Biochemist: The target is a DUF4843 domain-containing protein from a Flavobacteriales bacterium.

Target sequence: MRTITTIGVCLGLLVLTGCYKDEVDVAALNTNPWDPDYTGPAFIEVVDERTAGPFPGGVFNQELTIKVDLNVLPVSSSITLRVVDQATGIAFDPVPQQAPGSDTFEFIHFNVTPGVETCYAIAVEVQFSTTRSETYCATP

Starting minibinder: QSGFYAFLQNPEQRALLEELERDLPPEMLAYFRELIGRIRSPRFAEYKYRQFRAFLEAYRAAQQ

In silico complex, binder last:
Amino acid sequence: MRTITTIGVCLGLLVLTGCYKDEVDVAALNTNPWDPDYTGPAFIEVVDERTAGPFPGGVFNQELTIKVDLNVLPVSSSITLRVVDQATGIAFDPVPQQAPGSDTFEFIHFNVTPGVETCYAIAVEVQFSTTRSETYCATP
Amino acid sequence: QSGFYAFLQNPEQRALLEELERDLPPEMLAYFRELIGRIRSPRFAEYKYRQFRAFLEAYRAAQQ
Repeated sequence: MRTITTIGVCLGLLVLTGCYKDEVDVAALNTNPWDPDYTGPAFIEVVDERTAGPFPGGVFNQELTIKVDLNVLPVSSSITLRVVDQATGIAFDPVPQQAPGSDTFEFIHFNVTPGVETCYAIAVEVQFSTTRSETYCATP
Repeated sequence: QSGFYAFLQNPEQRALLEELERDLPPEMLAYFRELIGRIRSPRFAEYKYRQFRAFLEAYRAAQQ
């Protein structure tokens, strides 16, 4: 009447040991880009950078061309970029798509100082959700 | 191709372009005309209107 309890115990140990050794780190596989703990592939990329200037009065403007990978971040509605100056915490006006469905955004920081680095925190925003930010630093 | 047309769709945007043409040096105006030429939608035009208005106000203040 005593069944194979020894095998059950060994299987139990293998499961516990296997789970710990073969356990997938859930944080390492977080592929939801709307989750603040997202760890999947980058989906925001600065693909071009231009410093416009000098203009009269010593004026310079920093241009970034930003691409969003819509295969990683599929959306059914319009999106904007939220861009924040990391040093000041001040947000720029939200950047809309150039045209409906565009994956490319033109951002301009007017009146920048040559030789002074600015680091931008860039996120994708929909009505009530914002992605994790990606940092990009530019020196005009 | 139609970026300039999209920006000129409403009187406020046309008025801003006229103000830029009066106040900005030629090289700076050429830059703003290039940016206007990239506008492809009314929503993006409204965004650029706000940016250009803010720039022009700051520029005027600096000129005194």

Every structure and binding outcome here is predicted, not measured.

Does binding go up, down or stay flat with the binder mutations E27M+R40M+Y47V?

Structural biologist: Far down, in the prediction. The parent's Y47 rests on target V95 and P96, while E27 and R40 only graze the target. Valine may be too short to replace that ring, but the variant has no reliable placement and no mutation can be singled out.

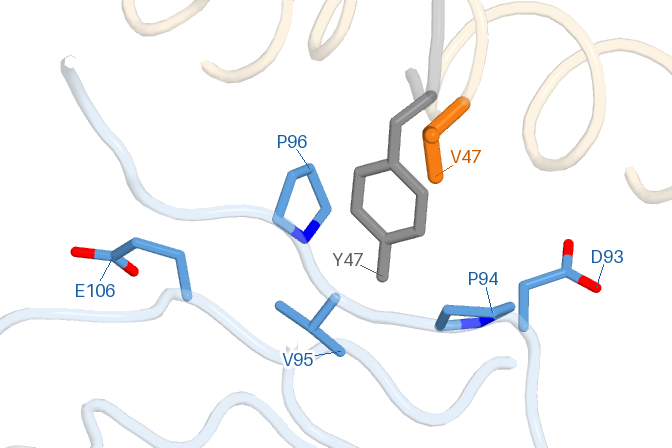
Y47V near target V95 and P96, with the old side chain gray, the new one orange and target residues blue. In every panel, a dashed line is a polar contact in that particular model; the text counts only contacts that most of the models share.

Biochemist: Is M28R+R43S+Q51R likely to hurt the interaction?

Structural biologist: Yes, it is predicted to hurt badly, leaving no credible complex. Binder M28 lies against target F55 and V59, R43 against P96, and Q51 against F110. Those nonpolar surfaces are probably poor partners for the new arginines.

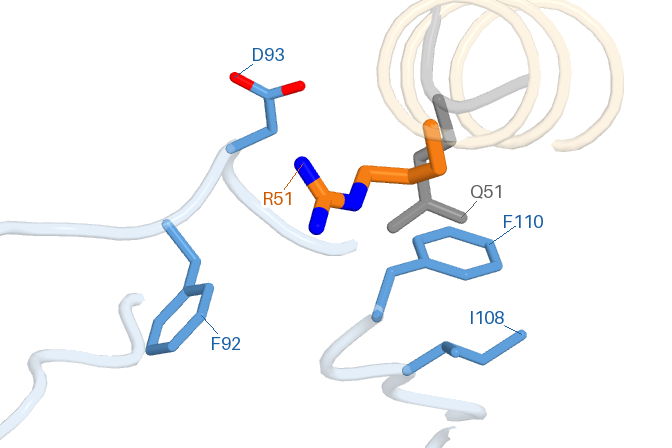
Q51R beside target D93, I108 and F110.

Biochemist: Will the target be bound less tightly after R33K+F44Y+K48M?

Structural biologist: No, about equally tightly, as modelled. Binder Y44 keeps target P96 and Q98 as partners and adds a hydrogen bond to the E106 backbone. M48 settles against target I108, while position 33 makes no lasting contact. The additions bring no net benefit, so the starting design remains the parent.

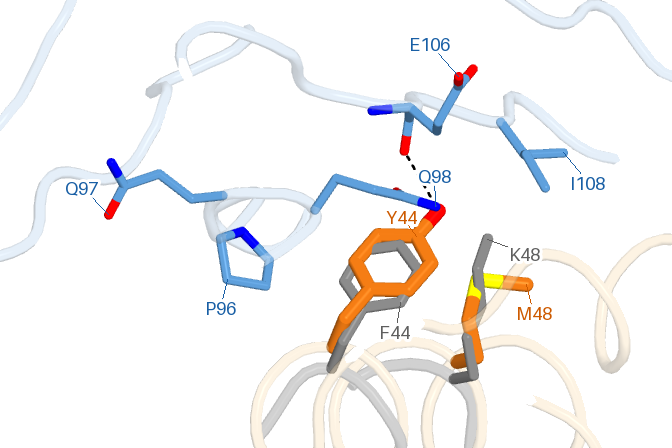
F44Y+K48M with target P96, Q98, E106 and I108.

Biochemist: Does R40K+K48Y+Q51L bind more tightly than the parent?

Structural biologist: Yes, tighter binding is predicted, and this becomes the parent. In binder helix 4, Y48 leans on target I108, which lysine hardly reaches, and L51 meets D93 as well as F110. Loop position 40 stays peripheral. Better coverage of nonpolar surface may explain the gain, though the mutations' effects are inseparable.

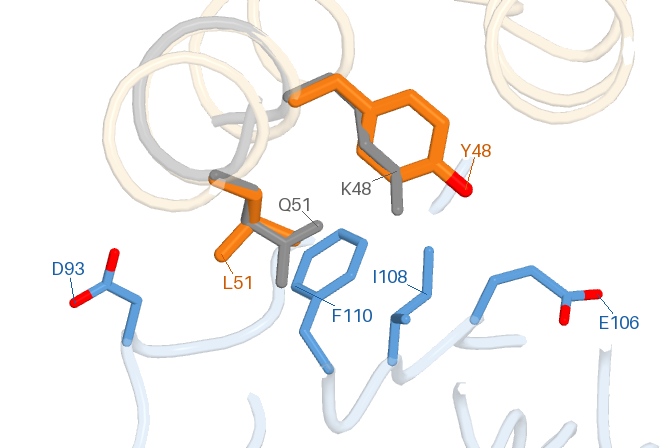
K48Y+Q51L with target D93, I108 and F110.

Biochemist: Up, down or flat for L35T+R38L+F55S on this new parent?

Structural biologist: Predicted binding is sharply down, and the binder's position becomes uncertain. The parent's L35 covers target I108, its F55 covers V59 and F110, and its R38 forms a salt bridge with E63. Small polar replacements probably sacrifice that packing, and leucine cannot supply the charge.

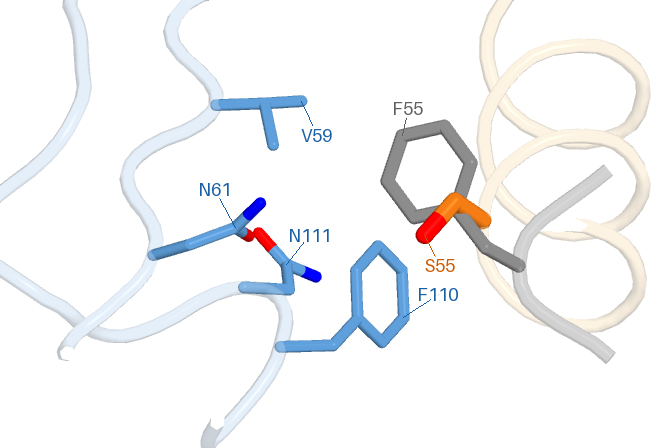
Binder F55S near target V59, F110 and N111.

Biochemist: Would Y47H+Y48M+L51Q harm the interaction?

Structural biologist: No, it is expected to stay about the same, and the parent is kept. Binder H47 preserves contact with target V95 and P96 and hydrogen-bonds to D93 and the P94 backbone. M48 largely lets go of target I108, but Q51 bonds to that residue's backbone, and binder R50 pairs with D93. Polar gains may offset lost packing.

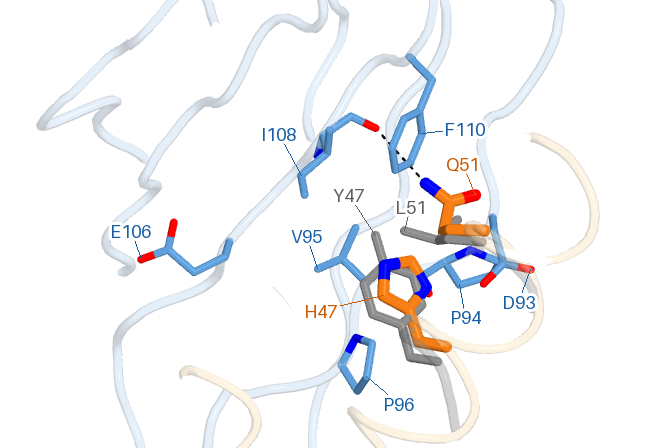
Y47H+L51Q among target D93, P94, V95, P96, I108 and F110.

Biochemist: Is the target held less tightly after M28W+Y31N+L51W?

Structural biologist: Yes, far less tightly by prediction, with no dependable bound structure. The parent's Y31, in helix 3, spans target A52, F55, N61 and E63 and hydrogen-bonds to E63. Asparagine is unlikely to cover that patch, and the tryptophans may crowd their sites.

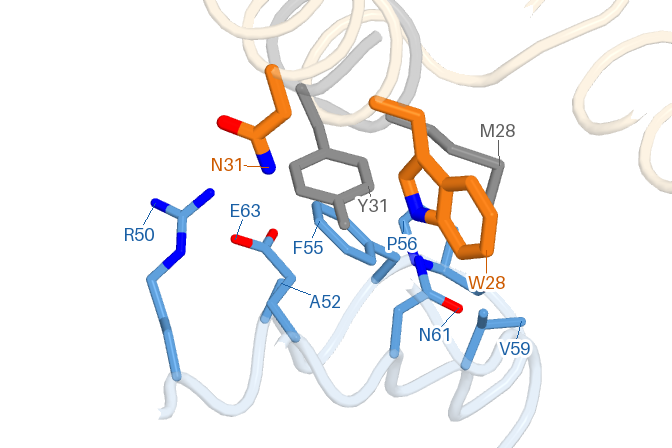
M28W+Y31N laid onto the parent's pose, near target A52, F55, V59, N61 and E63.

Biochemist: Does S41Q+F44N+F52D bind more tightly than the parent?

Structural biologist: No, computed binding is much weaker, and no clear docking emerges. In the parent, loop residue S41 bonds to the target's Q98 backbone, F44 sits on P96 and Q98, and F52 meets F110. Losing both rings while putting a charge beside target F110 is plausibly costly.

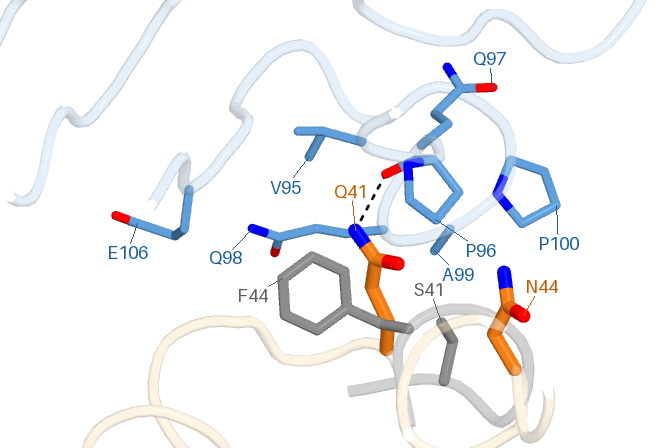
S41Q+F44N near target P96, Q98 and E106.

Biochemist: Which way does binding move with A6I+Q13R+L51Q?

Structural biologist: Up, in the prediction, and all three mutations carry forward into the parent. The restored Q51 stays against target F110 and hydrogen-bonds to D93, which leucine's side chain cannot do. Glutamine may suit this boundary between ring and charge. Binder positions 6 and 13 make no lasting target contact, so contacts cannot explain any contribution from them.

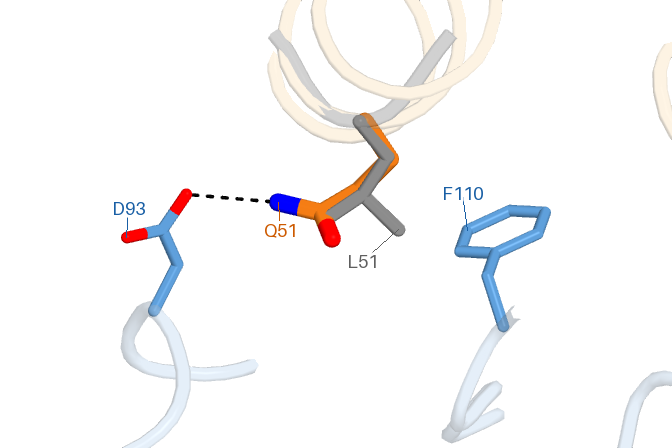
L51Q with target D93 and F110.

Biochemist: Is K40R+R43K+F44W likely to weaken the interaction?

Structural biologist: No, modelled binding is about unchanged, so the parent stands. Binder K43 keeps target P96 but loses arginine's hydrogen bond to S78. W44 retains Q98 and E106 while leaving P96, and position 40 remains marginal. Binder Y47 takes over target I108 from L35 and Y48, perhaps compensating.

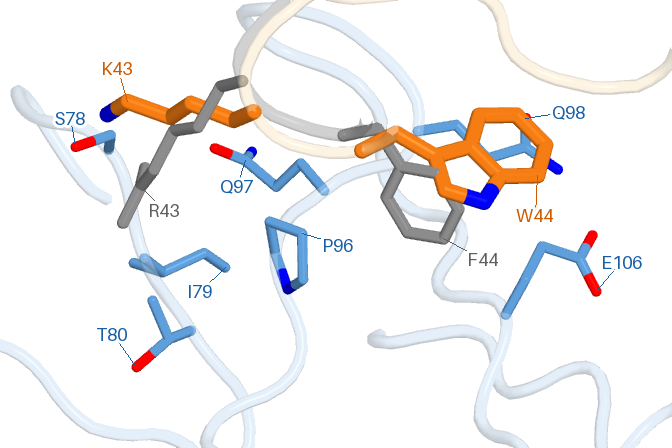
R43K+F44W near target S78, P96, Q98 and E106.

Biochemist: Will L35I+R43E+F55Y loosen the hold on the target?

Structural biologist: Yes, a large loss is predicted. Binder I35 still touches target I108, but E43 loses the S78 bond, and Y55 keeps F110 while giving up V59 and N111. The salt bridges from binder E34 and R38 to target R50 and E63 also disappear, suggesting that the disturbance spreads.

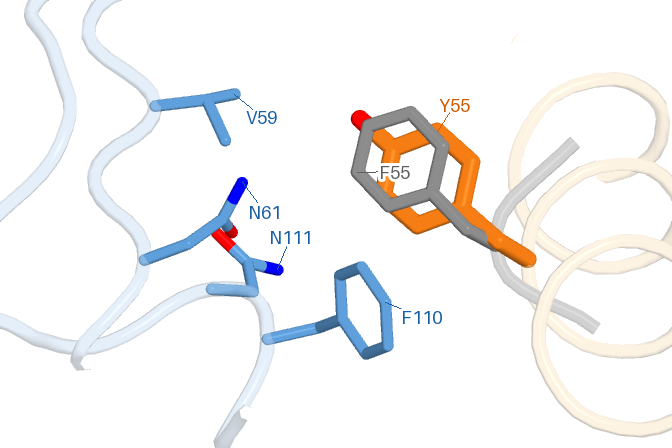
Binder F55Y beside target V59, F110 and N111.

Biochemist: Is L35N+Y48D+F52R a tighter binder than the parent?

Structural biologist: No, it is modelled as far weaker and cannot be placed reliably. The parent's L35 and Y48 both contact target I108, and F52 contacts F110. Polar and charged replacements would probably shed water there with little in return.

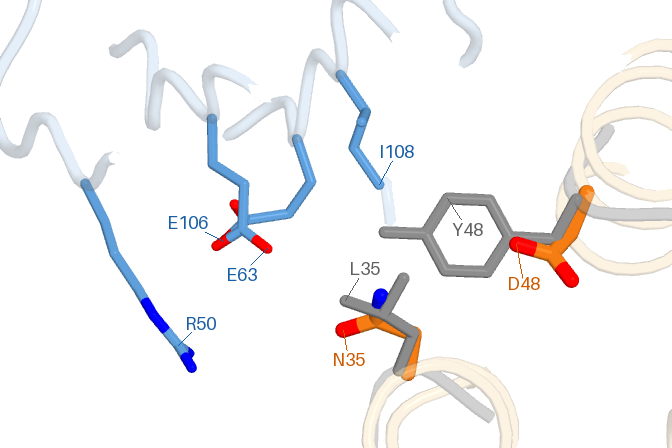
L35N+Y48D near target E63, E106 and I108.

Biochemist: Up, down or flat with Y47L+R50M+Q51H?

Structural biologist: Steeply down, as computed, with the complex unresolved. The variant removes the Y47 ring from target V95 and P96 and replaces the glutamine linking D93 and F110. Either could matter; binder R50 only brushes D93 in the parent.

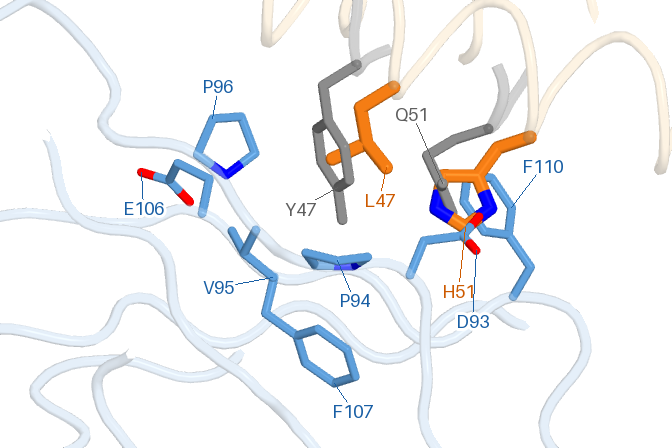
Y47L+Q51H with target D93, V95, P96 and F110.

Biochemist: Should I expect E27Q+L35M+R50P to hurt?

Structural biologist: Yes, predicted binding falls a long way. Binder Q27 gains packing against target F55 and M35 retains I108, but binder R38, R43 and Q51 lose their polar links to E63, S78 and D93, respectively. Proline lacks a backbone hydrogen-bond donor and may distort helix 4, though its effect is not isolated.

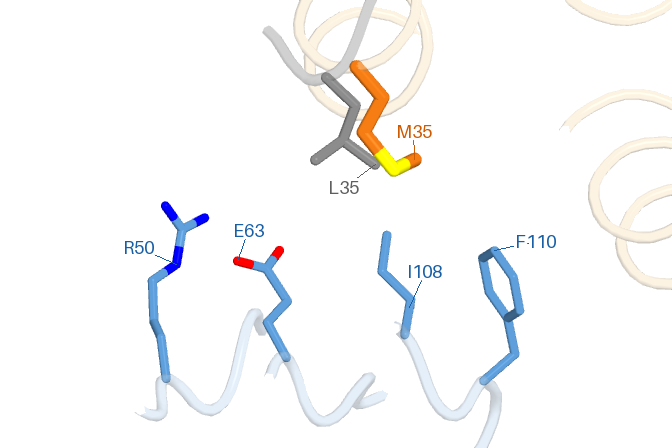
L35M near target E63, I108 and F110.

Biochemist: Is the target bound less tightly after M28V+Y31L+Y47I?

Structural biologist: Yes, much less tightly in the prediction, with no convincing arrangement. The parent's M28 and Y31 share target F55, while Y47 covers V95 and P96. All the replacements are hydrophobic, so reach, shape or Y31's hydrogen bond to target E63 probably matters too.

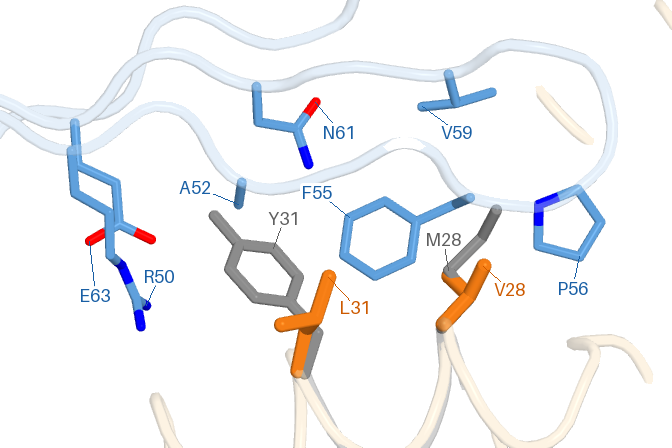
M28V+Y31L laid onto the parent's pose, near target F55, V59, N61 and E63.

Biochemist: Does E18R+R43A+F44Y bind more tightly than the parent?

Structural biologist: No, less tightly, as modelled. Binder Y44 again bonds to the target's E106 backbone, but A43 cannot bond to S78, and Q51 loses its D93 bond as binder R50 pairs there. Position 18 has no steady partner. Since F44Y also appears in a neutral variant, R43A is a plausible but unproven cause.

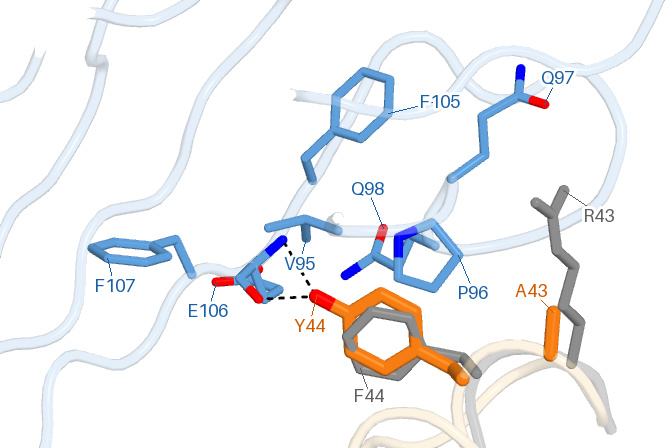
R43A+F44Y with target P96, Q97, Q98 and E106.

Biochemist: Does binding rise, fall or hold with R43A+F52L+F55A?

Structural biologist: It is predicted to fall. Binder A43 loses target S78 and scarcely reaches P96, L52 only skims F110, and A55 keeps F110 without V59 or N111. The smaller side chains seem to leave the interface underfilled.

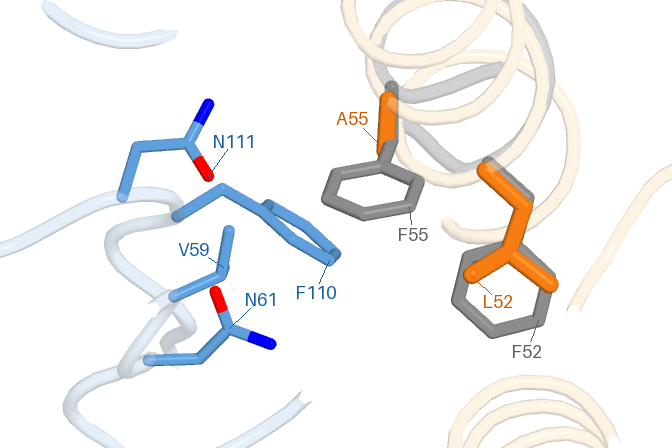
Binder F52L+F55A near target V59, F110 and N111.

Biochemist: Is F44E+Y47R+F55Y likely to damage the interaction?

Structural biologist: Yes, severe weakening is predicted, without a trustworthy binding mode. The parent's F44 and Y47 share target P96, whose nonpolar ring probably suits aromatics better than charges. F55Y may also disturb packing around target V59 and F110.

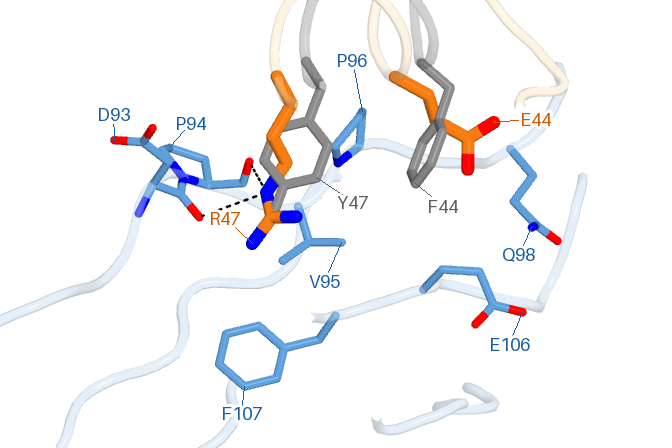
F44E+Y47R near target V95, P96, Q98 and E106.

Biochemist: Which design comes out best overall?

Structural biologist: The one carrying A6I+Q13R+R40K+K48Y, with position 51 back to glutamine. It has a confidently modelled interface and is predicted to bind better than the start.

Its sequence: QSGFYIFLQNPERRALLEELERDLPPEMLAYFRELIGRIKSPRFAEYYYRQFRAFLEAYRAAQQ

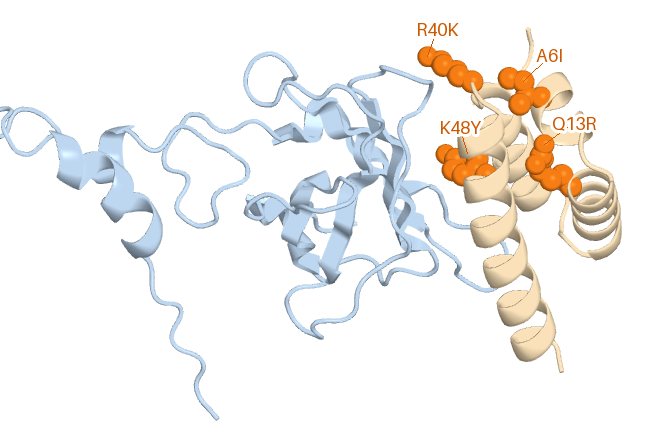
The final complex, with the target pale blue, the binder pale orange and side chains differing from the start as orange spheres.

Biochemist: What does this target want from a binder?

Structural biologist: The predictions favor broad, largely aromatic packing with polar links around it, though grouped mutations make each position's preference an inference. On binder helix 3, that means M28 and Y31 around target F55, F32 on F110, L35 on I108, and charged E34 and R38 facing target R50 and E63.

On helix 4, they favor rings at 44 and 47 along the target's V95 to Q98 loop; tyrosine or tryptophan at 44 and histidine at 47 appear tolerable. The best design also places Y48 on target I108, phenylalanines 52 and 55 on F110, and hydrogen-bonding S41, R43 and Q51 against the Q98 backbone, S78 and D93.

They disfavor shrinking the main packing residues or swapping them for charges, losing the salt bridge to target E63, and probably putting proline within helix 4.